Substitutions in a minibinder against an SprT-like domain-containing protein

The target is an SprT-like domain-containing protein from Alphaproteobacteria.

Target sequence: MTPAKLVASLPESIRVGPHSIAIHAMDSRQAAEGRCYGFFSSIENRISIDGDMATLSRVCDTFLHEVTHAIWWAYGIEVGDCEERVVSIMGTAWTQVYRDNPWLLDWLKKALK

Starting binder sequence: HRYASDGLYPYSRLDADGKPAARLLLFIRGGDAVTLEVARSDSPEVVIPKLEAFARRIEKYLGMSYDDALAKARRAAAEDLPEYREALQ

A model of the two together, with the target as the first chain:
């Protein structure tokens, strides 16, 4: 399993709450001083992941990072919310994400081994 | 370990074969993003209105004033899309 194959194995979308968020690949190597390895856009309903990262851990970290942004947006978490509100929502949101995306557990097994 | 800091980023959208399909500017603020797509065939007369629309979307959705967003977008486009540099200055 290579990082590029791991990114390519992502499905076309991930469900987060009521939303089906598209998953696209991108190439961010053109940045001279910094790279954006991924992003989430609520406006464009998309997560994009760099297709050529150095390690499986980097791919996994990046993808979960972007899903976390999607959770914050979809479940209405705001900067300044108290810790208990944030952790309660995150527990509910991740449980639902895993329930609605059965492919995700298998994908994580590949990413982590 | 931060991969999506606030800022403006160039990147390429990939097609189904994994090849660059378009040039993009990506603006990230507050954990959300908007993009601008520029085709290789776009003339300056096409790109300038696209930058203005992009700045309006940044203002509407990401909360930066239009004038600030436009200034940033024009600078980033001039830096990343050198074929338009004179028209954008």
């Amino acid at each position: 399993m290579t990082p590029a194959k791991l990114v390519a194995s992502l499905p076309e979308s991930i469900r987060v709450g009521p939303h089906s968020i598209a998953i696209h690949a991108m190439d961010s190597r053109q940045a001279a001083e910094g790279r954006c390895y991924g992003f989430f856009s609520s406006i464009e309903n998309r997560i994009s992941i760099d297709g050529d990262m150095a390690t499986l851990s980097r791919v996994c970290d990046t993808f979960l990072h972007e899903v976390t942004h999607a959770i914050w947006w979809a479940y209405g978490i705001e900067v300044g919310d108290c810790e208990e509100r944030v952790v309660s929502i995150m527990g509910t949101a991740w449980t639902q994400v895993y329930r609605d995306n059965p492919w995700l557990l298998d994908w994580l097994k590949k990413a982590l081994k | 370990h931060r991969y999506a800091s606030d800022g403006l980023y160039p990147y390429s959208r990939l097609d189904a074969d994994g090849k660059p399909a378009a040039r993009l500017l990506l603006f990230i603020r507050g954990g959300d993003a908007v993009t601008l797509e520029v085709a290789r065939s776009d003339s300056p007369e096409v790109v300038i209105p696209k930058l203005e629309a992009f700045a309006r979307r940044i203002e509407k959705y990401l909360g930066m004033s239009y004038d600030d967003a436009l200034a940033k977008a024009r600078r980033a486009a001039a830096e990343d899309l050198p074929e338009y540099r004179e028209a954008l200055q």

All structures and effects described here come from computation, and none was measured experimentally.

1. The binder substitutions S12A and I28L together lower predicted affinity. In the parent sequence, S12 in the first strand makes a backbone hydrogen bond with target D27, while I28 in the second strand grazes target C36 and F39. The variant has no reliable pose, so its contacts cannot explain why such modest changes are unfavorable.

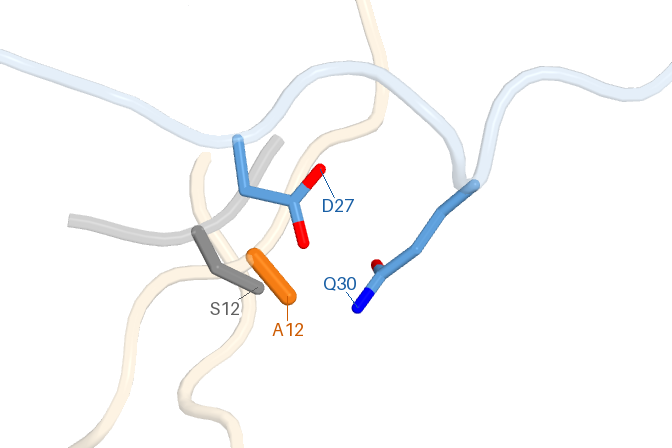
S12A, overlaid on the parent pose near target D27 and Q30, with the old side chain gray, the new one orange and target residues blue. Only one of the repeated predictions is pictured each time, with dashes for its possible hydrogen bonds; the text counts only contacts that most of the models share.

2. With Y3P and D32T, predicted binding is reduced. Binder Y3, in a loop, rests against target Y37, and D32, in the third strand, hydrogen-bonds to the side chain and backbone of target S42. No dependable complex is obtained, but losing either the aromatic ring or the carboxylate could be responsible.

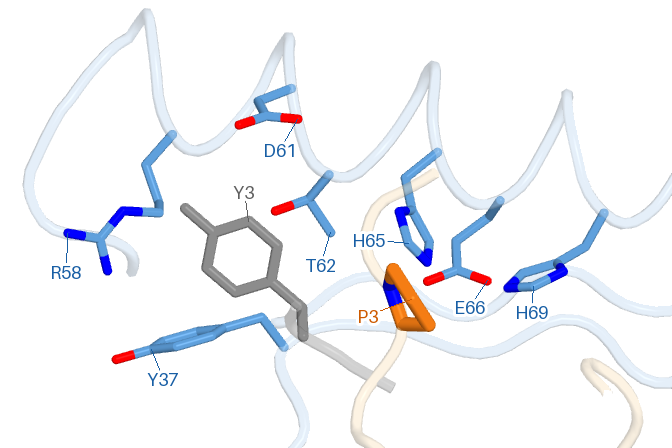
Y3P on the parent pose, with target Y37, D61 and H65 among its neighbors.

3. Y3S is paired with L26P, and predicted affinity falls. Binder L26 lies against target C36 and F39. The new pose is uncertain, although serine cannot match the packing surface of tyrosine, and proline, lacking an amide hydrogen, may disrupt the second strand.

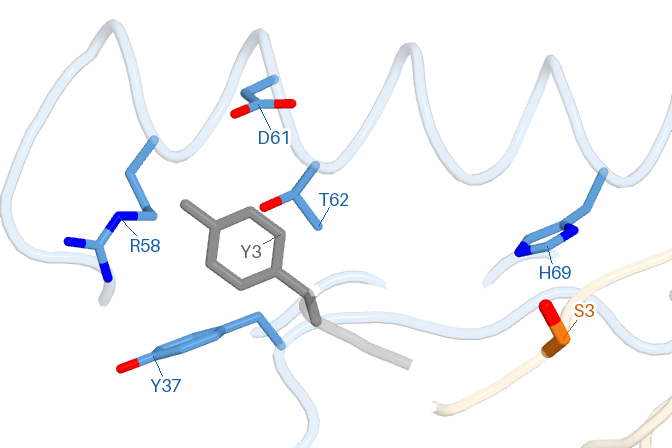
Y3S superimposed on the parent pose near target Y37, R58 and D61.

4. Combining S12A with L26A increases predicted affinity. Binder A12 retains the backbone bond to target D27, which needs no serine hydroxyl. A26 leaves target C36 but still touches F39. Elsewhere, binder A4 reaches target C36, I28 settles against F39, and L14 gains a backbone bond with A25. The smaller residue at position 26 may allow a closer fit, though neither substitution is tested alone. This variant becomes the parent sequence.

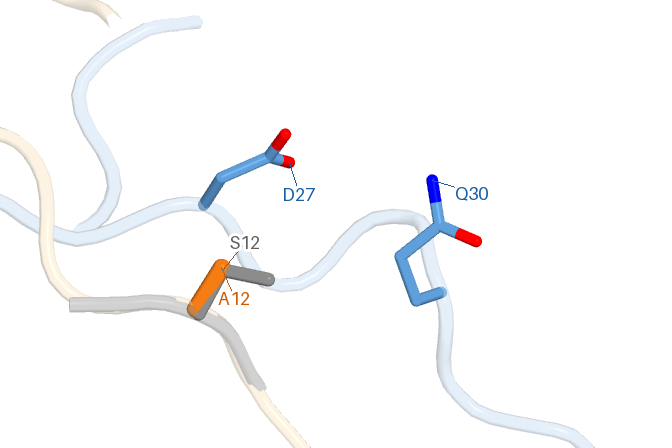
S12A beside target D27 and Q30.

5. Predicted affinity decreases sharply with A33Y and R57Y. Binder A33, in the third strand, sits against target F39 and hydrogen-bonds through its backbone to F40 and S41. Binder R57, in the first helix, forms a salt bridge with target E44. The variant cannot be placed reliably; crowding at position 33 and loss of the charge pair are both plausible causes.

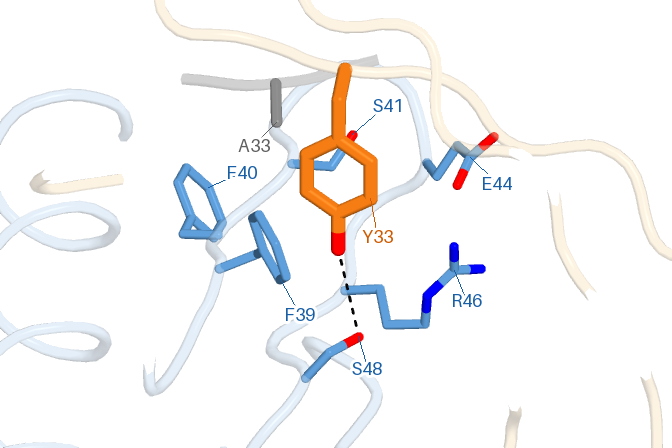
A33Y with target F39, F40, S41 and nearby residues.

6. L14K and T35N greatly reduce predicted binding. Binder L14 covers target A25, M26 and D27, while T35 packs against target F39 and E44 and hydrogen-bonds to E44 and R46. No trustworthy pose emerges. Lysine puts charge on a nonpolar packing side chain, and asparagine lacks the branching that suits threonine to a strand, so either could contribute.

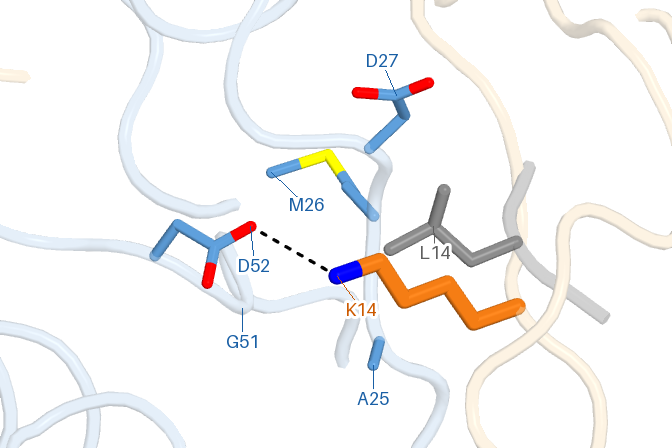
L14K near target A25, M26 and D27.

7. Y3S, now with A26P, brings a large fall in predicted affinity. In the current parent sequence, Y3 hydrogen-bonds to target D61 and lies against H65, and A26 touches target F39. The pose is again unresolved. Serine may be too short for those helical residues and proline may distort the strand, but as in trial 3 the effects are inseparable.

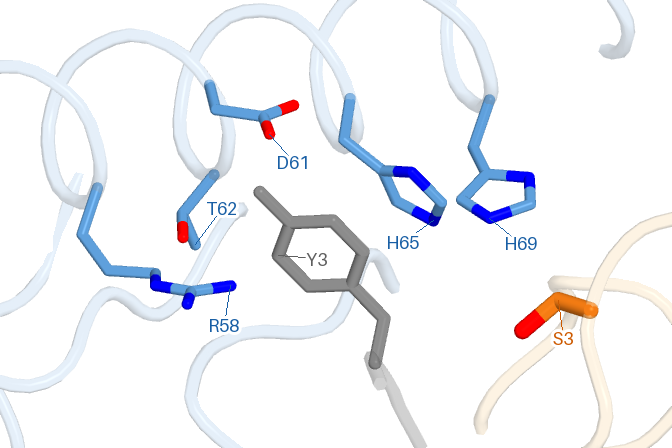
Y3S laid onto the parent pose near target D61, T62 and H65.

8. When I28E accompanies D32S, predicted affinity drops steeply. The variant has no well-defined placement. Glutamate would bring a charge to the nonpolar patch of target C36 and F39, and serine may not reproduce the hydrogen bonds that aspartate makes with target S42.

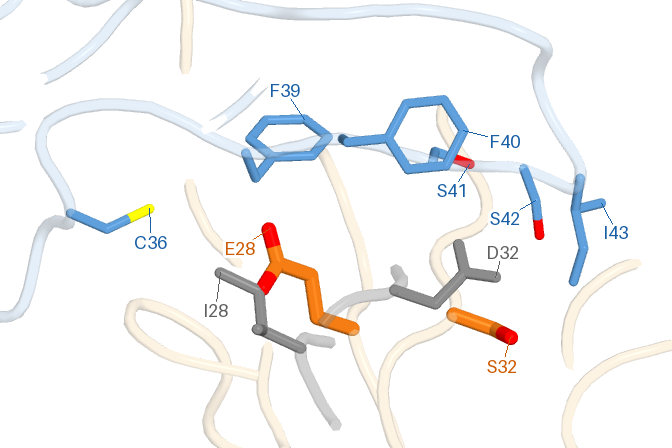
D32S and I28E with target C36, F39, S42 and their neighbors.

9. Predicted affinity rises with Y3H and I28L. Binder H3 keeps the hydrogen bond to target D61, adds one to H65, and packs against both as well as T62. The compact imidazole, able to donate and accept hydrogen bonds, seems suited to this polar site. L28 keeps target F39 but withdraws from C36, while binder H1 and Y9 gain contact with target R58 and R35, respectively. The contacts suggest a role for histidine without isolating it, and both substitutions are carried forward.

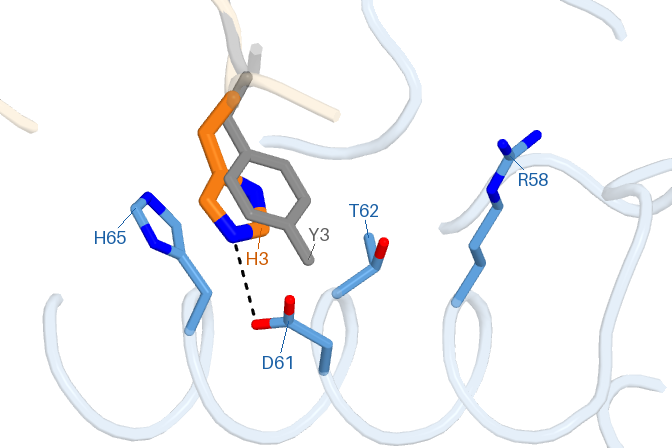
Y3H among target R58, D61, T62 and H65.

10. V47L and L62F, both in the binder's first helix, improve predicted binding. Position 47 has no lasting target contact with either residue, and F62 only brushes target I43, as leucine did. The contacts do not explain the gain, which might reflect packing within the binder. Both enter the parent sequence.

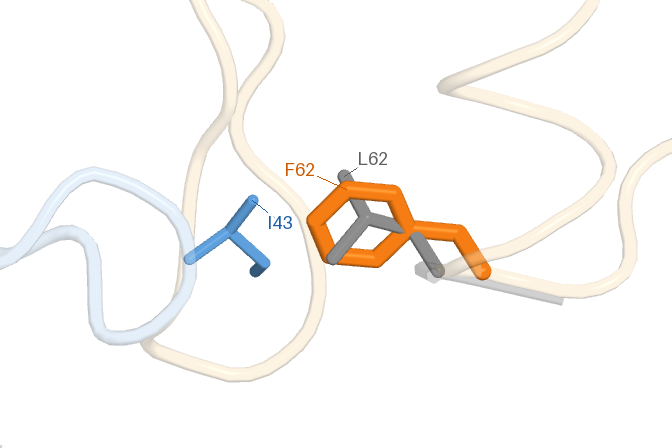
L62F next to target I43.

11. With A39E and E86D, predicted affinity decreases. Neither the binder's loop position 39 nor position 86 in its third helix engages the target, before or after. Binder Y11 gains contact with target S28 and Y9 loses target R35, but these indirect shifts offer no clear cause.

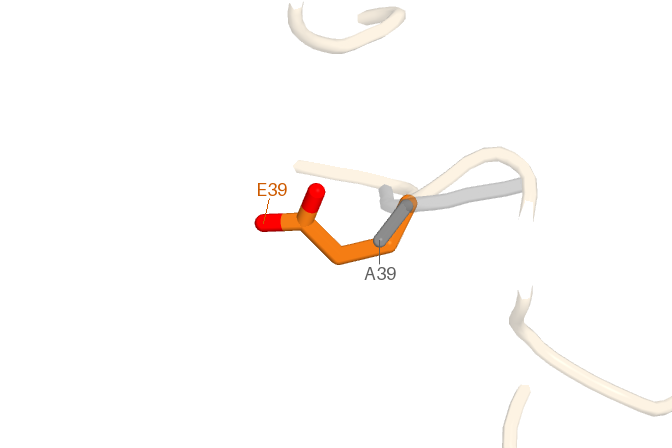
A39E, with no target residue close enough to draw.

12. Introducing L24G and R75E raises predicted affinity. These positions, in the binder's second strand and second helix, make no persistent target contact in either form. Binder Y11, however, gains a hydrogen bond to target R46, and R13 packs against target H24, although it also approaches the like charge of R46. The benefit appears indirect, perhaps through an adjustment of the first strand. The pair joins the parent sequence.

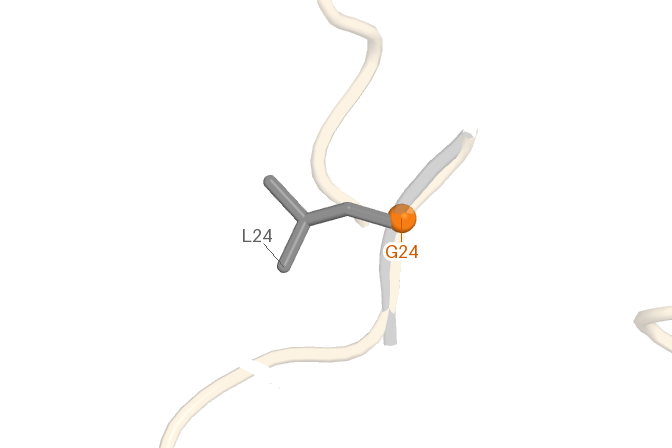
L24G, too far from the target for any of its residues to appear.

13. R2Y together with L14W reduces predicted binding. Binder R2, in a loop, gives up its salt bridge with target D61, and the tyrosine instead lies against target Y37 and R58. W14 preserves the backbone bond and packing of leucine and also reaches target G51. The added packing may fail to repay the lost salt bridge, though tryptophan could carry its own cost.

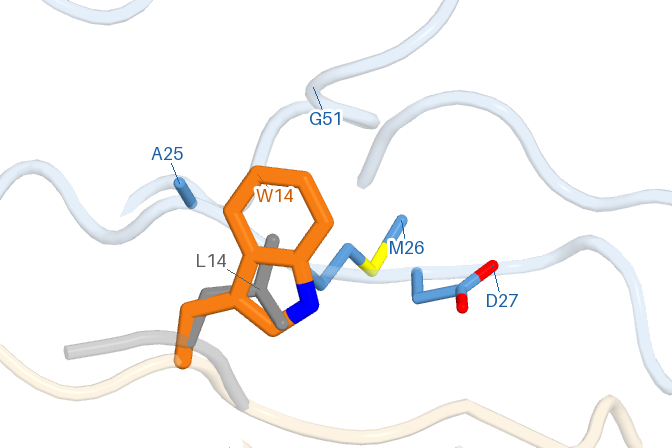
L14W with target A25, M26, D27 and G51.

14. Predicted affinity falls with R2K and A26G. Despite its positive charge, K2 does not maintain the bridge to target D61, suggesting that the reach and shape of arginine matter. G26 has no methyl group to meet target F39. Binder A33 gains packing against target S41, but Y9 loses target G34 and Y11 its bond to R46. Either substitution could account for the decline.

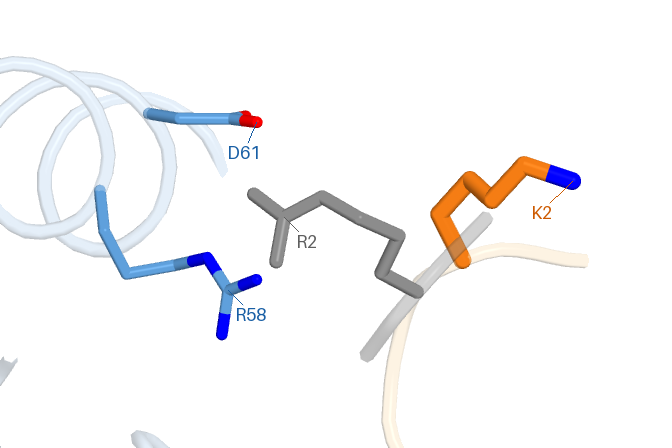
R2K near target R58 and D61.

15. G31D with A33Y causes a large decrease in predicted affinity. Binder G31, in a loop, skims target F40 and H69, whereas D31 skims only F40. Y33 hydrogen-bonds to target S48 but loses the backbone pairing with F40, and the binder shifts. Binder D32 gains contacts with target S41 and I43, while A4 and Y9 lose contacts along the target's G34–C36 loop. Together with trial 5, this suggests that tyrosine is too bulky at position 33, although it is never tested alone.

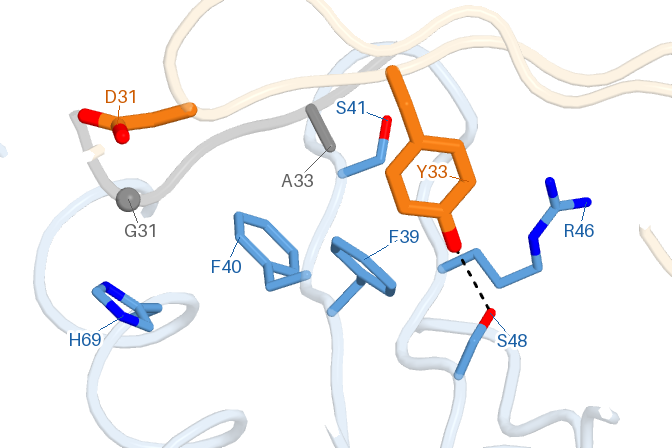
A33Y and G31D with target F39, F40, S41, R46, S48 and H69.

16. With Y11E and D80N, predicted binding is strongly reduced. Binder E11 still packs against target M26 and F39 and turns the hydrogen bond with R46 into a salt bridge, but binder E37 loses its own bridge to that arginine. N80, in the second helix, hydrogen-bonds to the backbone of target A32, whereas aspartate only grazed Q30. One charge pair may simply displace another, while glutamate covers the nonpolar patch less well than an aromatic ring.

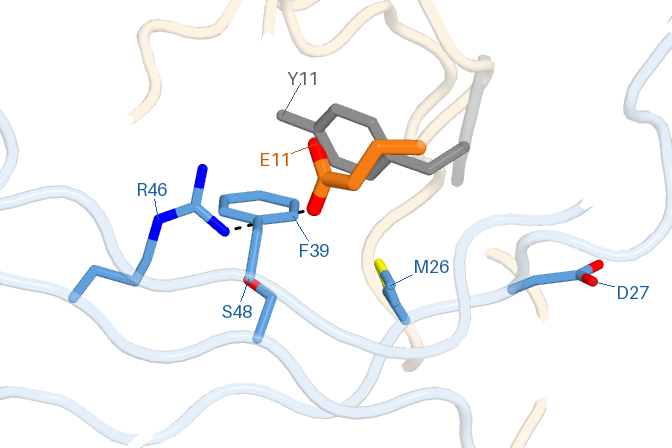
Y11E with target M26, F39, R46 and surrounding residues.

The best design is the product of trial 12, carrying Y3H, S12A, L24G, L26A, I28L, V47L, L62F and R75E. Its interface is modelled with confidence, and its predicted affinity is far above that of the starting binder.

Final binder sequence: HRHASDGLYPYARLDADGKPAARGLAFLRGGDAVTLEVARSDSPEVLIPKLEAFARRIEKYFGMSYDDALAKAREAAAEDLPEYREALQ

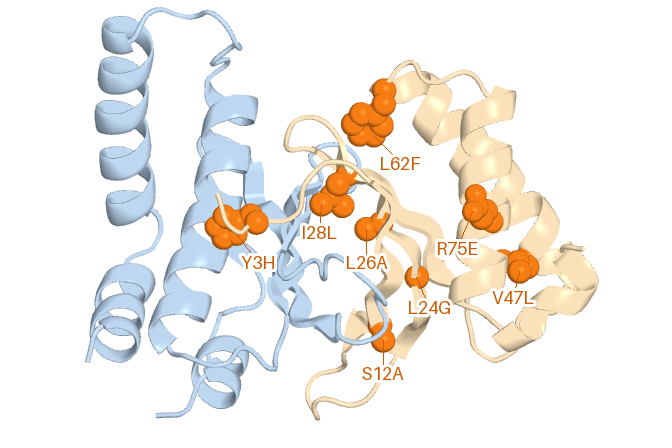
The final complex, with the target pale blue, the binder pale orange and side chains that differ from the start as orange spheres.

The predictions favor a binder that pairs its backbone with target strands, joining binder positions 12 and 14 to target D27 and A25, and position 33 to target F40. Around target F39 they favor uncharged packing residues: tyrosine at 11, alanine at 26 and 33, leucine at 28 and threonine at 35. Leucine at 14 covers target A25 through D27.

Polar partners complete the modelled interface. Binder R2 and H3 engage target D61, with H3 also against H65. Binder D32 bonds to target S42, T35 and R57 to target E44, and Y11, T35 and E37 to target R46.

Because substitutions come in pairs, the cautions are inferences. The predictions disfavor proline or glycine at 26, bulk at 33, charge at 11, 14 or 28, serine or proline at 3, and replacement of R2 or D32. A new contact appears to offer little when it displaces an existing salt bridge or backbone pairing.